The target is the thiosulfate sulfurtransferase GlpE from Staphylococcaceae.

Target sequence: MDINISQIDTVQKDDNSVIIDVRETDELELTGFLPGAVHYPMSTFNLDESSLDKDKSYYLVCKAGGRSKRVQEYMQSHGYEAHNVEGGMMEYTGPRNYIR

Starting minibinder: QAYLLALSPEERERVRRTLARPIVGAEEARALAYLLLRAFLRAYRAARGRPEAREAERNFRRLMYSLLQRADPSTVPEIREVYMEAERGTAEDD

A model of the two together, with the target as the first chain:
């Protein structure tokens, strides 16, 4: 169900999976983010106003797994297939993209 | 705001003065980044296990982001590395 960040490359290669980074913009600018991730901050996360496809599998990432777990539970309760990524960006050792 | 980073009055004034400028030169940006890191680690360690630790983290992030926005572009990679060093040195969520 939930995965560890060490498994994220398998998710990145899966066309039916979407990685969502739920951190704030300043965090992404300071640390970078996973290539291919969609940025949707937890502070504004709202499924009623989203265009997220219910046919996709979602993987939620934050700094250490806490915020992303809360978003995962919210998505799951609304009928989405959502997985938390444990360890988060703190434990990520691969390539990063940067906003600027 | 920055009082939770364990800054001396002189250090707080230096931070305020530097970040009031629209552009911060490379040497000064590097110096400020390491000043903020050292103060943050002192504040974080002093407050470990208490709500003040998370407040110190939020203040550190706010100040480092402000610096990133103003710093000479050549220093951006180093500012990011300083920030990530702090993340690796702390246990935290959200």
């Amino acid at each position: 169900m939930d995965i560890n960040i060490s498994q994220i490359d398998t998710v990145q290669k899966d066309d039916n999976s979407v990685i969502i980074d739920v951190r704030e913009t300043d965090e992404l600018e300071l640390t970078g983010f996973l290539p291919g991730a969609v940025h949707y901050p937890m502070s504004t996360f709202n499924l009623d106003e989203s265009s997220l496809d219910k046919d996709k599998s979602y993987y939620l990432v934050c700094k250490a797994g806490g915020r992303s777990k809360r978003v995962q539970e919210y998505m799951q309760s609304h009928g989405y297939e959502a997985h938390n990524v444990e360890g988060g960006m703190m434990e990520y050792t691969g390539p990063r993209n940067y906003i600027r | 705001q920055a009082y939770l980073l364990a800054l001396s009055p002189e250090e707080r004034e230096r931070v305020r003065r530097t970040l009031a400028r629209p552009i911060v030169g490379a040497e000064e940006a590097r110096a400020l980044a390491y000043l903020l890191l050292r103060a943050f680690l002192r504040a974080y360690r002093a407050a470990r296990g208490r709500p003040e630790a998370r407040e110190a983290e939020r203040n550190f992030r706010r100040l480092m982001y402000s610096l990133l926005q103003r710093a000479d572009p050549s220093t951006v990679p180093e500012i990011r590395e300083v920030y990530m060093e702090a993340e690796r040195g702390t246990a935290e969520d959200d």

All structures and effects on binding here are a prediction model's guesses, presumably reasonable but not measured.

## Design 1

The starting binder, our first baseline, receives Tyr65Met, Tyr83Arg, Glu87Asn and Asp93Gln. Predicted affinity falls sharply, and the model cannot place the binder reliably. In the baseline, Tyr65 lies against the target's Asp26 and Glu29, Tyr83 against its Leu30 and Thr31, and Glu87 against its Lys63. A charged arginine may suit that leucine poorly, though the substitutions cannot be judged separately.

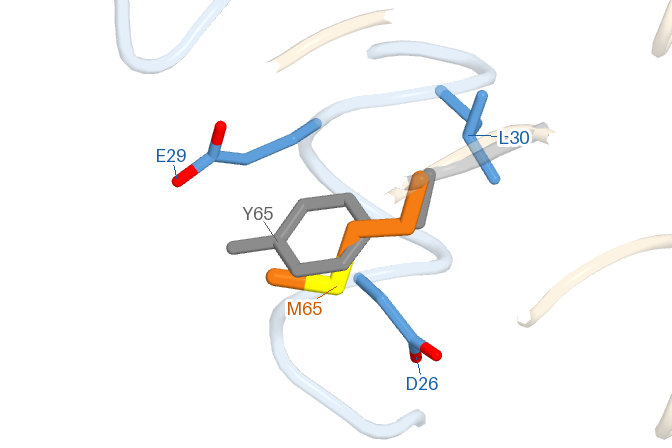
Tyr65Met laid onto the earlier pose, with the old side chain gray, the new one orange, and target Asp26, Glu29 and Leu30 blue. In every panel, a dashed line is a polar contact in that particular model; some don't hold up in repeat predictions, and the text doesn't count them.

## Design 2

With Pro73Glu, Thr90Ser and Asp93Ile, computed binding goes up, and this becomes the baseline. The contacts do not explain the gain. Binder Glu73 and Ile93 make no lasting contact, while position 90, in the C-terminal tail, only trades a faint touch of target Met90 for one of target Lys63.

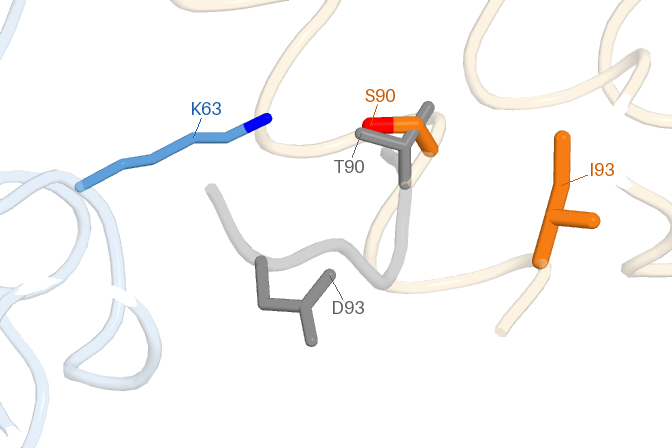
Asp93Ile and Thr90Ser near target Lys63, with the old binder laid onto the new pose.

## Design 3

Arg61Gly, Arg80Tyr, Tyr83Glu and Met84Leu make the design far less likely to bind, by the model, and no convincing complex emerges. The baseline's Arg61 forms salt bridges with target Asp26 and Glu27, and its Arg80 hydrogen-bonds to the backbone of target Glu29. Removing both positive charges while adding a negative one probably works against this acidic helix.

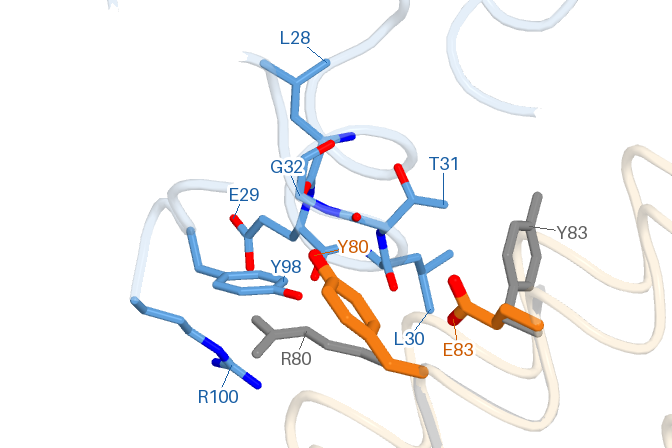
Arg80Tyr and Tyr83Glu laid onto the earlier pose, around target Glu29, Leu30, Thr31 and Tyr98.

## Design 4

Ile23Arg and Tyr65Ala leave predicted affinity about the same, so the baseline stays. Binder position 23 makes no steady contact either way. Ala65 gives up the tyrosine's hydrogen bond to target Glu29 and most of its packing. Meanwhile, binder Met64 meets target Leu30, and binder Glu73 pairs with target Arg100. Gains and losses may roughly cancel.

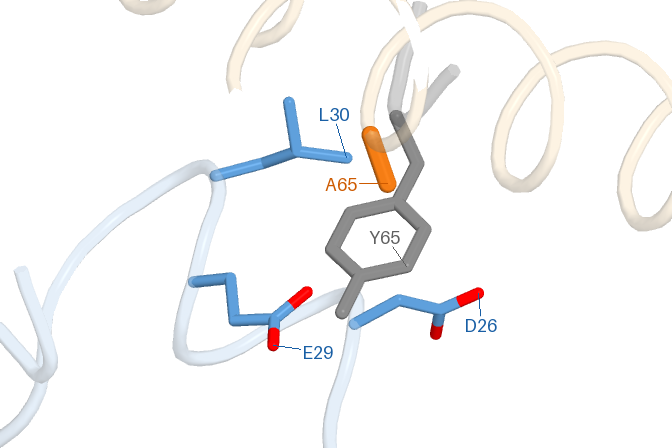
Tyr65Ala beside target Asp26, Glu29 and Leu30.

## Design 5

Ile23Arg and Tyr65Ala return, joined by Gln69Arg and Gly89Ala. Predicted affinity rises, and all four enter the baseline. Comparison with design 4 points to the added pair. Binder Arg69 makes a salt bridge with target Glu29, where glutamine only grazed target Arg100. Ala89 has no steady contact but may stabilize its helix, as alanine often does in place of glycine. The binder's Met64 and Ala65 now rest on target Leu30, its Ala91 meets target Met90, and its Glu73 again pairs with target Arg100.

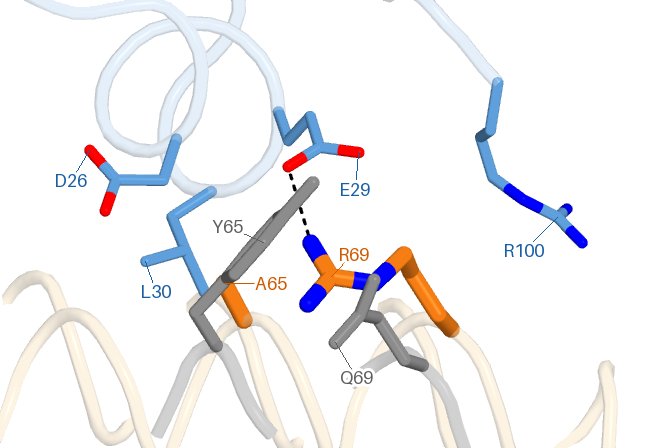
Tyr65Ala and Gln69Arg with target Asp26, Glu29, Leu30 and Arg100.

## Design 6

After Arg80Glu, Ser90Asn and Asp94Glu, computed binding goes down steeply, leaving no trustworthy placement. In the baseline, Asp94 hydrogen-bonds to the target backbone from Lys63 through Gly66 and forms a salt bridge with target Arg67. A loop cradling a carboxylate this way may not accommodate the longer glutamate. The charge reversal at binder position 80, beside target Glu29, is an equally plausible cause.

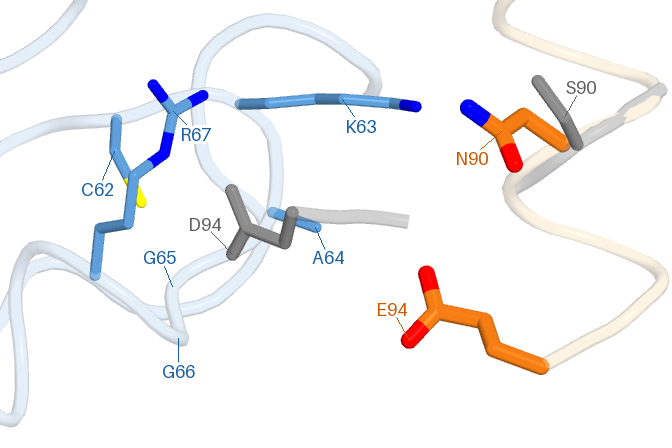
Asp94Glu and Ser90Asn laid onto the earlier pose, beside target Cys62 through Arg67.

## Design 7

The substitutions are Arg69Ser, Arg80Ala and Asp94Leu, and predicted affinity falls a long way. Binder Ser69 loses the salt bridge to target Glu29. Ala80 merely brushes target Leu30, whereas arginine lay against both it and target Tyr98 while bonding to the backbone. Binder Leu94, whose side chain cannot accept hydrogen bonds, lets go of the target loop. Any of these losses could matter.

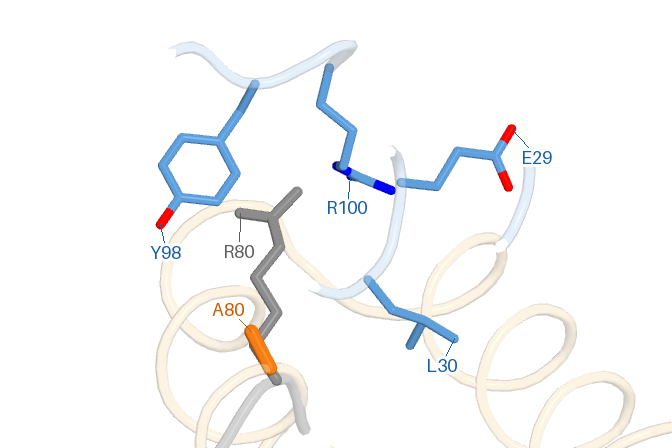
Arg80Ala with target Glu29, Leu30, Tyr98 and Arg100.

## Design 8

Carrying Arg80Gln, Tyr83Asp and Met84Gln, the design is much less likely to bind, by the model, which finds no dependable arrangement. Glutamine lacks the reach and charge of binder Arg80, and aspartate puts a charge where Tyr83 covered target Leu30 and Thr31. These seem likelier causes than losing binder Met84, whose contact was marginal.

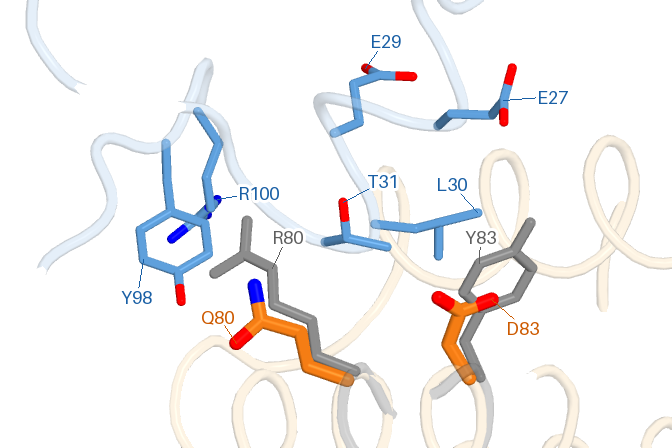
Arg80Gln and Tyr83Asp laid onto the earlier pose, near target Glu29, Leu30, Thr31 and Tyr98.

## Design 9

Asp72Pro and Glu92Asp come next. Computed binding goes up, and both are carried into the baseline. Binder Pro72 only skims target Arg100, and position 92 has no steady partner before or after, so contacts explain little. Proline may stiffen the loop between the binder's fourth and fifth helices, but its effect is not isolated.

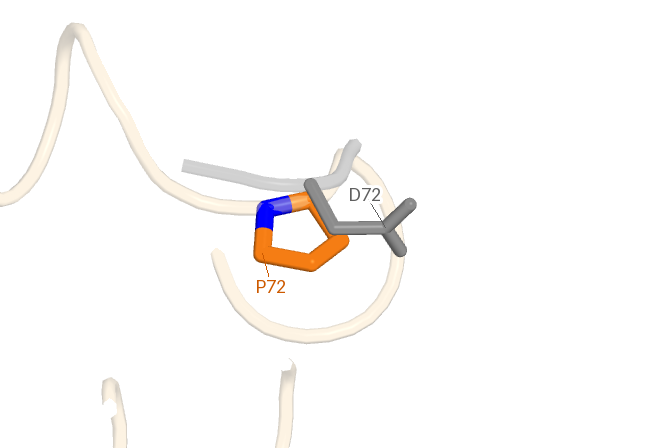
Asp72Pro, with no target residue close enough to be drawn.

## Design 10

With Glu73Pro and Ala91Gly, predicted affinity falls. Restoring proline at binder position 73 removes the salt bridge to target Arg100, and Gly91 lacks the methyl group that rested on target Met90. Binder Asp94 also loses its hold on target Lys63, perhaps because glycine loosens the tail.

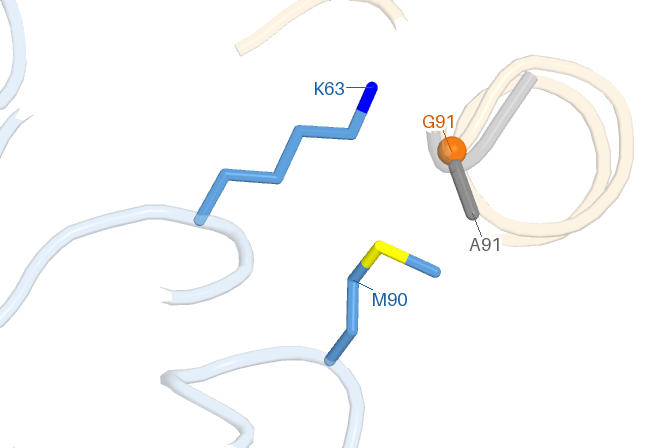
Ala91Gly near target Lys63 and Met90.

## Design 11

Ala65Ser, Met84Glu and Glu87Asp send computed binding down. Yet each gains a polar contact: Ser65 hydrogen-bonds to target Glu29, Glu84 pairs with target Arg96, and Asp87 pairs with target Lys63. Alanine's packing against target Leu30 is lost, however. Polar groups must shed water to meet, and these new pairs may not repay that cost.

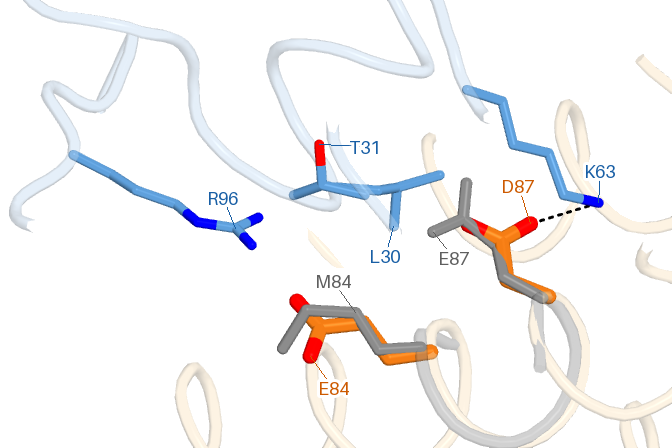
Glu87Asp and Met84Glu with target Leu30, Thr31, Lys63 and Arg96.

## Design 12

This design combines Met64Pro, Arg80Lys, Glu87Asp and Ala91Ser. Predicted affinity falls greatly, and the binder's placement becomes uncertain. Proline probably disturbs the binder helix where Met64 met target Leu30. Lysine keeps the charge at binder position 80 but lacks arginine's flat, hydrogen-bonding guanidinium group. With the proline present, we cannot tell whether lysine alone would serve.

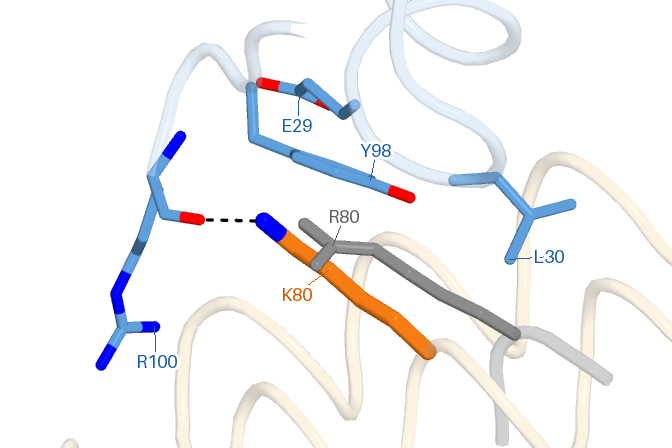
Arg80Lys beside target Glu29, Leu30, Tyr98 and Arg100.

## Design 13

Glu55Pro, Glu87Asp and Ile93Val leave the design less likely to bind, by the model. Binder Asp87 again gains a salt bridge to target Lys63, and Val93 keeps the backbone hydrogen bond to that lysine, but Asp94 stops packing against it. The shorter acid at position 87 may shift the local fit, or Pro55, which has no steady target contact, may strain its helix.

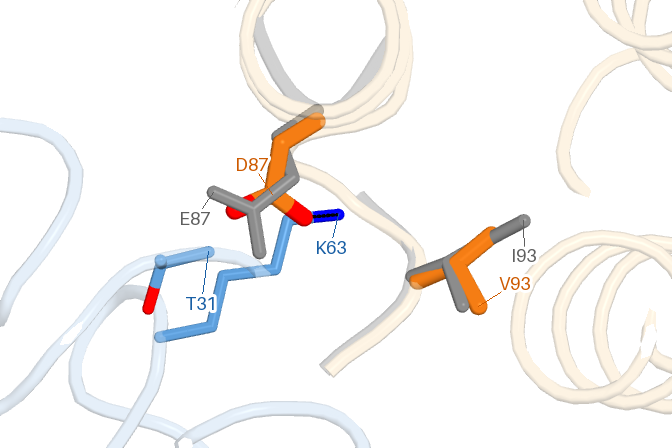
Glu87Asp and Ile93Val near target Thr31 and Lys63.

## Design 14

With Met64Gly, Arg69Gln and Tyr83Thr, computed binding goes down sharply. Binder Thr83 still reaches target Leu30 and Thr31, but the binder's Gly64 and Ala65 no longer sit snugly on that leucine. Neutral Gln69 also gives up the salt bridge to target Glu29. Thinner hydrophobic cover, lost charge pairing and a more flexible helix could all contribute.

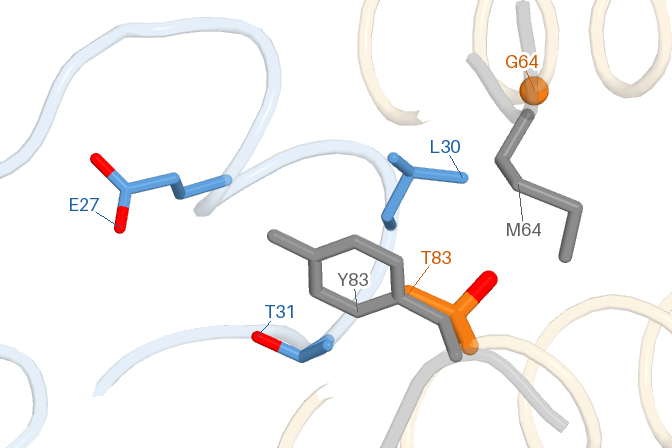
Tyr83Thr and Met64Gly with target Glu27, Leu30 and Thr31.

## Design 15

Ala71Asn, Pro72Gly and Asp94Ser bring a large fall in predicted affinity. Binder position 71 loses its backbone hydrogen bond to target Arg100. Ser94 keeps none of aspartate's contacts, and the binder's Ser90, Ala91 and Ile93 lose theirs too. This suggests that the carboxylate helps pin the whole tail, a job a hydroxyl may be unable to do.

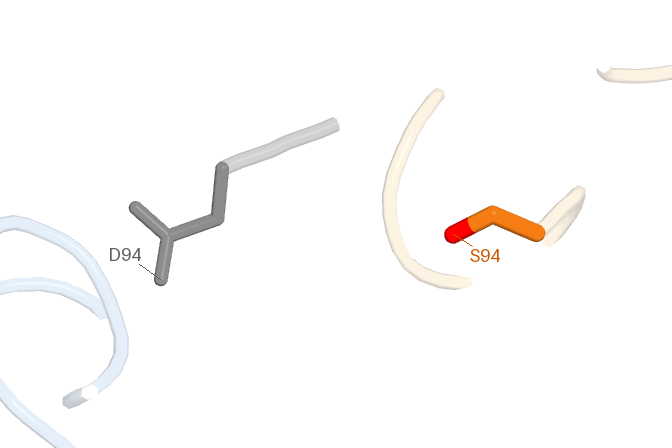
Asp94Ser, with the old binder laid onto the new pose and no target residue near enough to draw.

## Design 16

The baseline receives Ala71Pro, Pro72Phe, Arg88Trp and Ile93Arg, and computed binding goes far down. Binder Trp88 settles against target Met90, but Ala91 loses that contact. Binder position 71 releases target Arg100, and positions 90, 93 and 94 lose hydrogen bonds with target Lys63. Arg93 may be unwelcome near this lysine, or the bulky tryptophan may displace the tail.

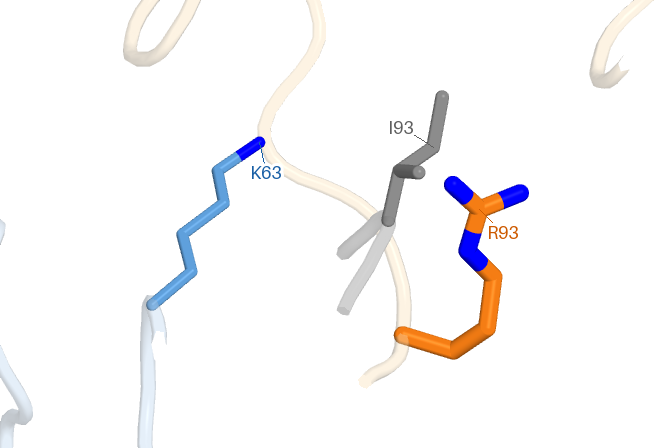
Ile93Arg with target Lys63.

## Design 17

Glu73Lys and Asp94His make binding far less likely, by the model. Each removes a binder acid that paired with a target arginine, Arg100 and Arg67 respectively, and neither replacement finds a steady partner. As in design 15, binder Ser90 and Ile93 also release target Lys63, again consistent with Asp94 anchoring the tail.

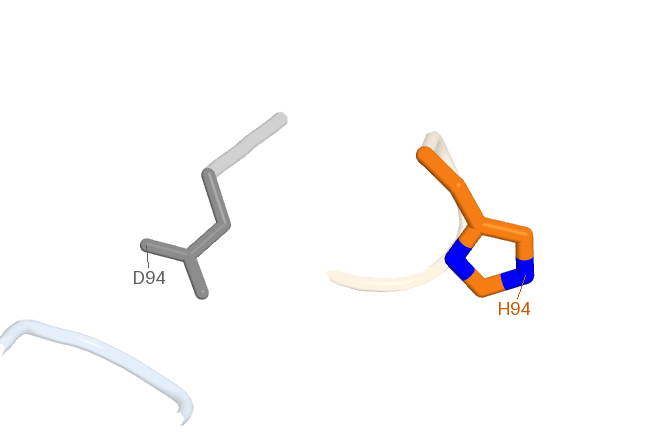
Asp94His, with the old binder laid onto the new pose and no target residue within drawing range.

## Design 18

Arg61Leu, Met64Gln, Ala65Tyr and Glu87Trp are made together, and predicted affinity falls steeply. Binder Trp87 spreads across target Thr31, Lys63, Met89 and Met90, and Tyr65 regains its hydrogen bond to target Glu29. However, binder positions 61 and 69 lose their salt bridges, Ala91 leaves target Met90, and Asp94 loses its bond to target Lys63. The added aromatic packing apparently cannot make up for these losses.

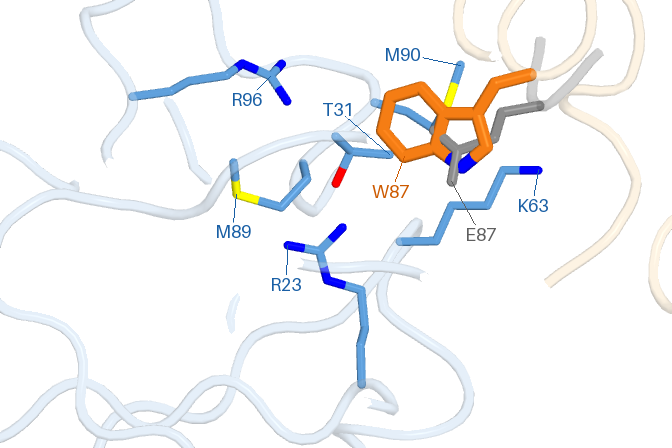
Glu87Trp among target Thr31, Lys63, Met89 and Met90.

## What the predictions favor

Design 9 is the best overall, with predicted affinity far above the start and a confidently modelled interface. It carries Ile23Arg, Tyr65Ala, Gln69Arg, Asp72Pro, Pro73Glu, Gly89Ala, Thr90Ser, Glu92Asp and Asp93Ile.

Final sequence: QAYLLALSPEERERVRRTLARPRVGAEEARALAYLLLRAFLRAYRAARGRPEAREAERNFRRLMASLLRRAPESTVPEIREVYMEAERASADID

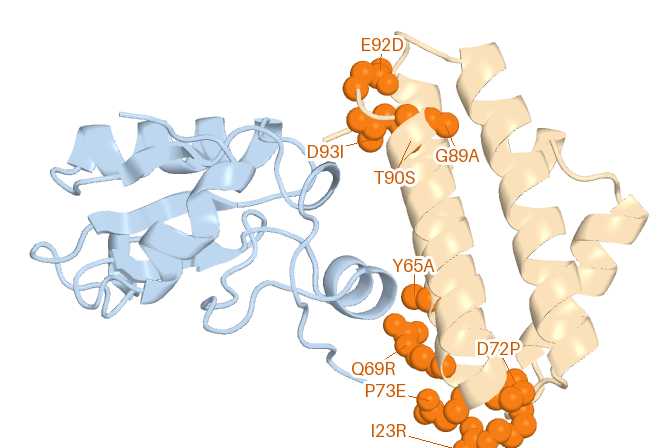
The final complex, with the target pale blue, the binder pale orange, and side chains that differ from the start as orange spheres.

Because substitutions come in groups, the needs of single positions are inferences. Along the target's acidic helix, the predictions favor binder arginines: Arg61 for target Asp26, Arg69 for target Glu29, and Arg80 for that glutamate's backbone and the nearby Leu30 and Tyr98. They also favor hydrophobic cover for target Leu30 from the binder's Met64, Leu68 and Tyr83, with a small alanine sufficient at position 65.

Facing the target's basic residues, they favor acids: binder Glu73 for target Arg100, and binder Asp94 for the target stretch from Lys63 to Arg67. Backbone hydrogen bonds support both sites, from binder positions 68 and 71 to target Arg100 and from 87, 90 and 93 to target Lys63. Binder Ala91 supplies a small nonpolar contact with target Met90.

The predictions disfavor designs that replace the binder's Arg80 or Asp94, put a charged or small residue at 83, swap out Glu87, or introduce proline or glycine into the fourth helix. They favor preserving the packing on target Leu30 and the anchored tail over adding salt bridges or large rings at their expense.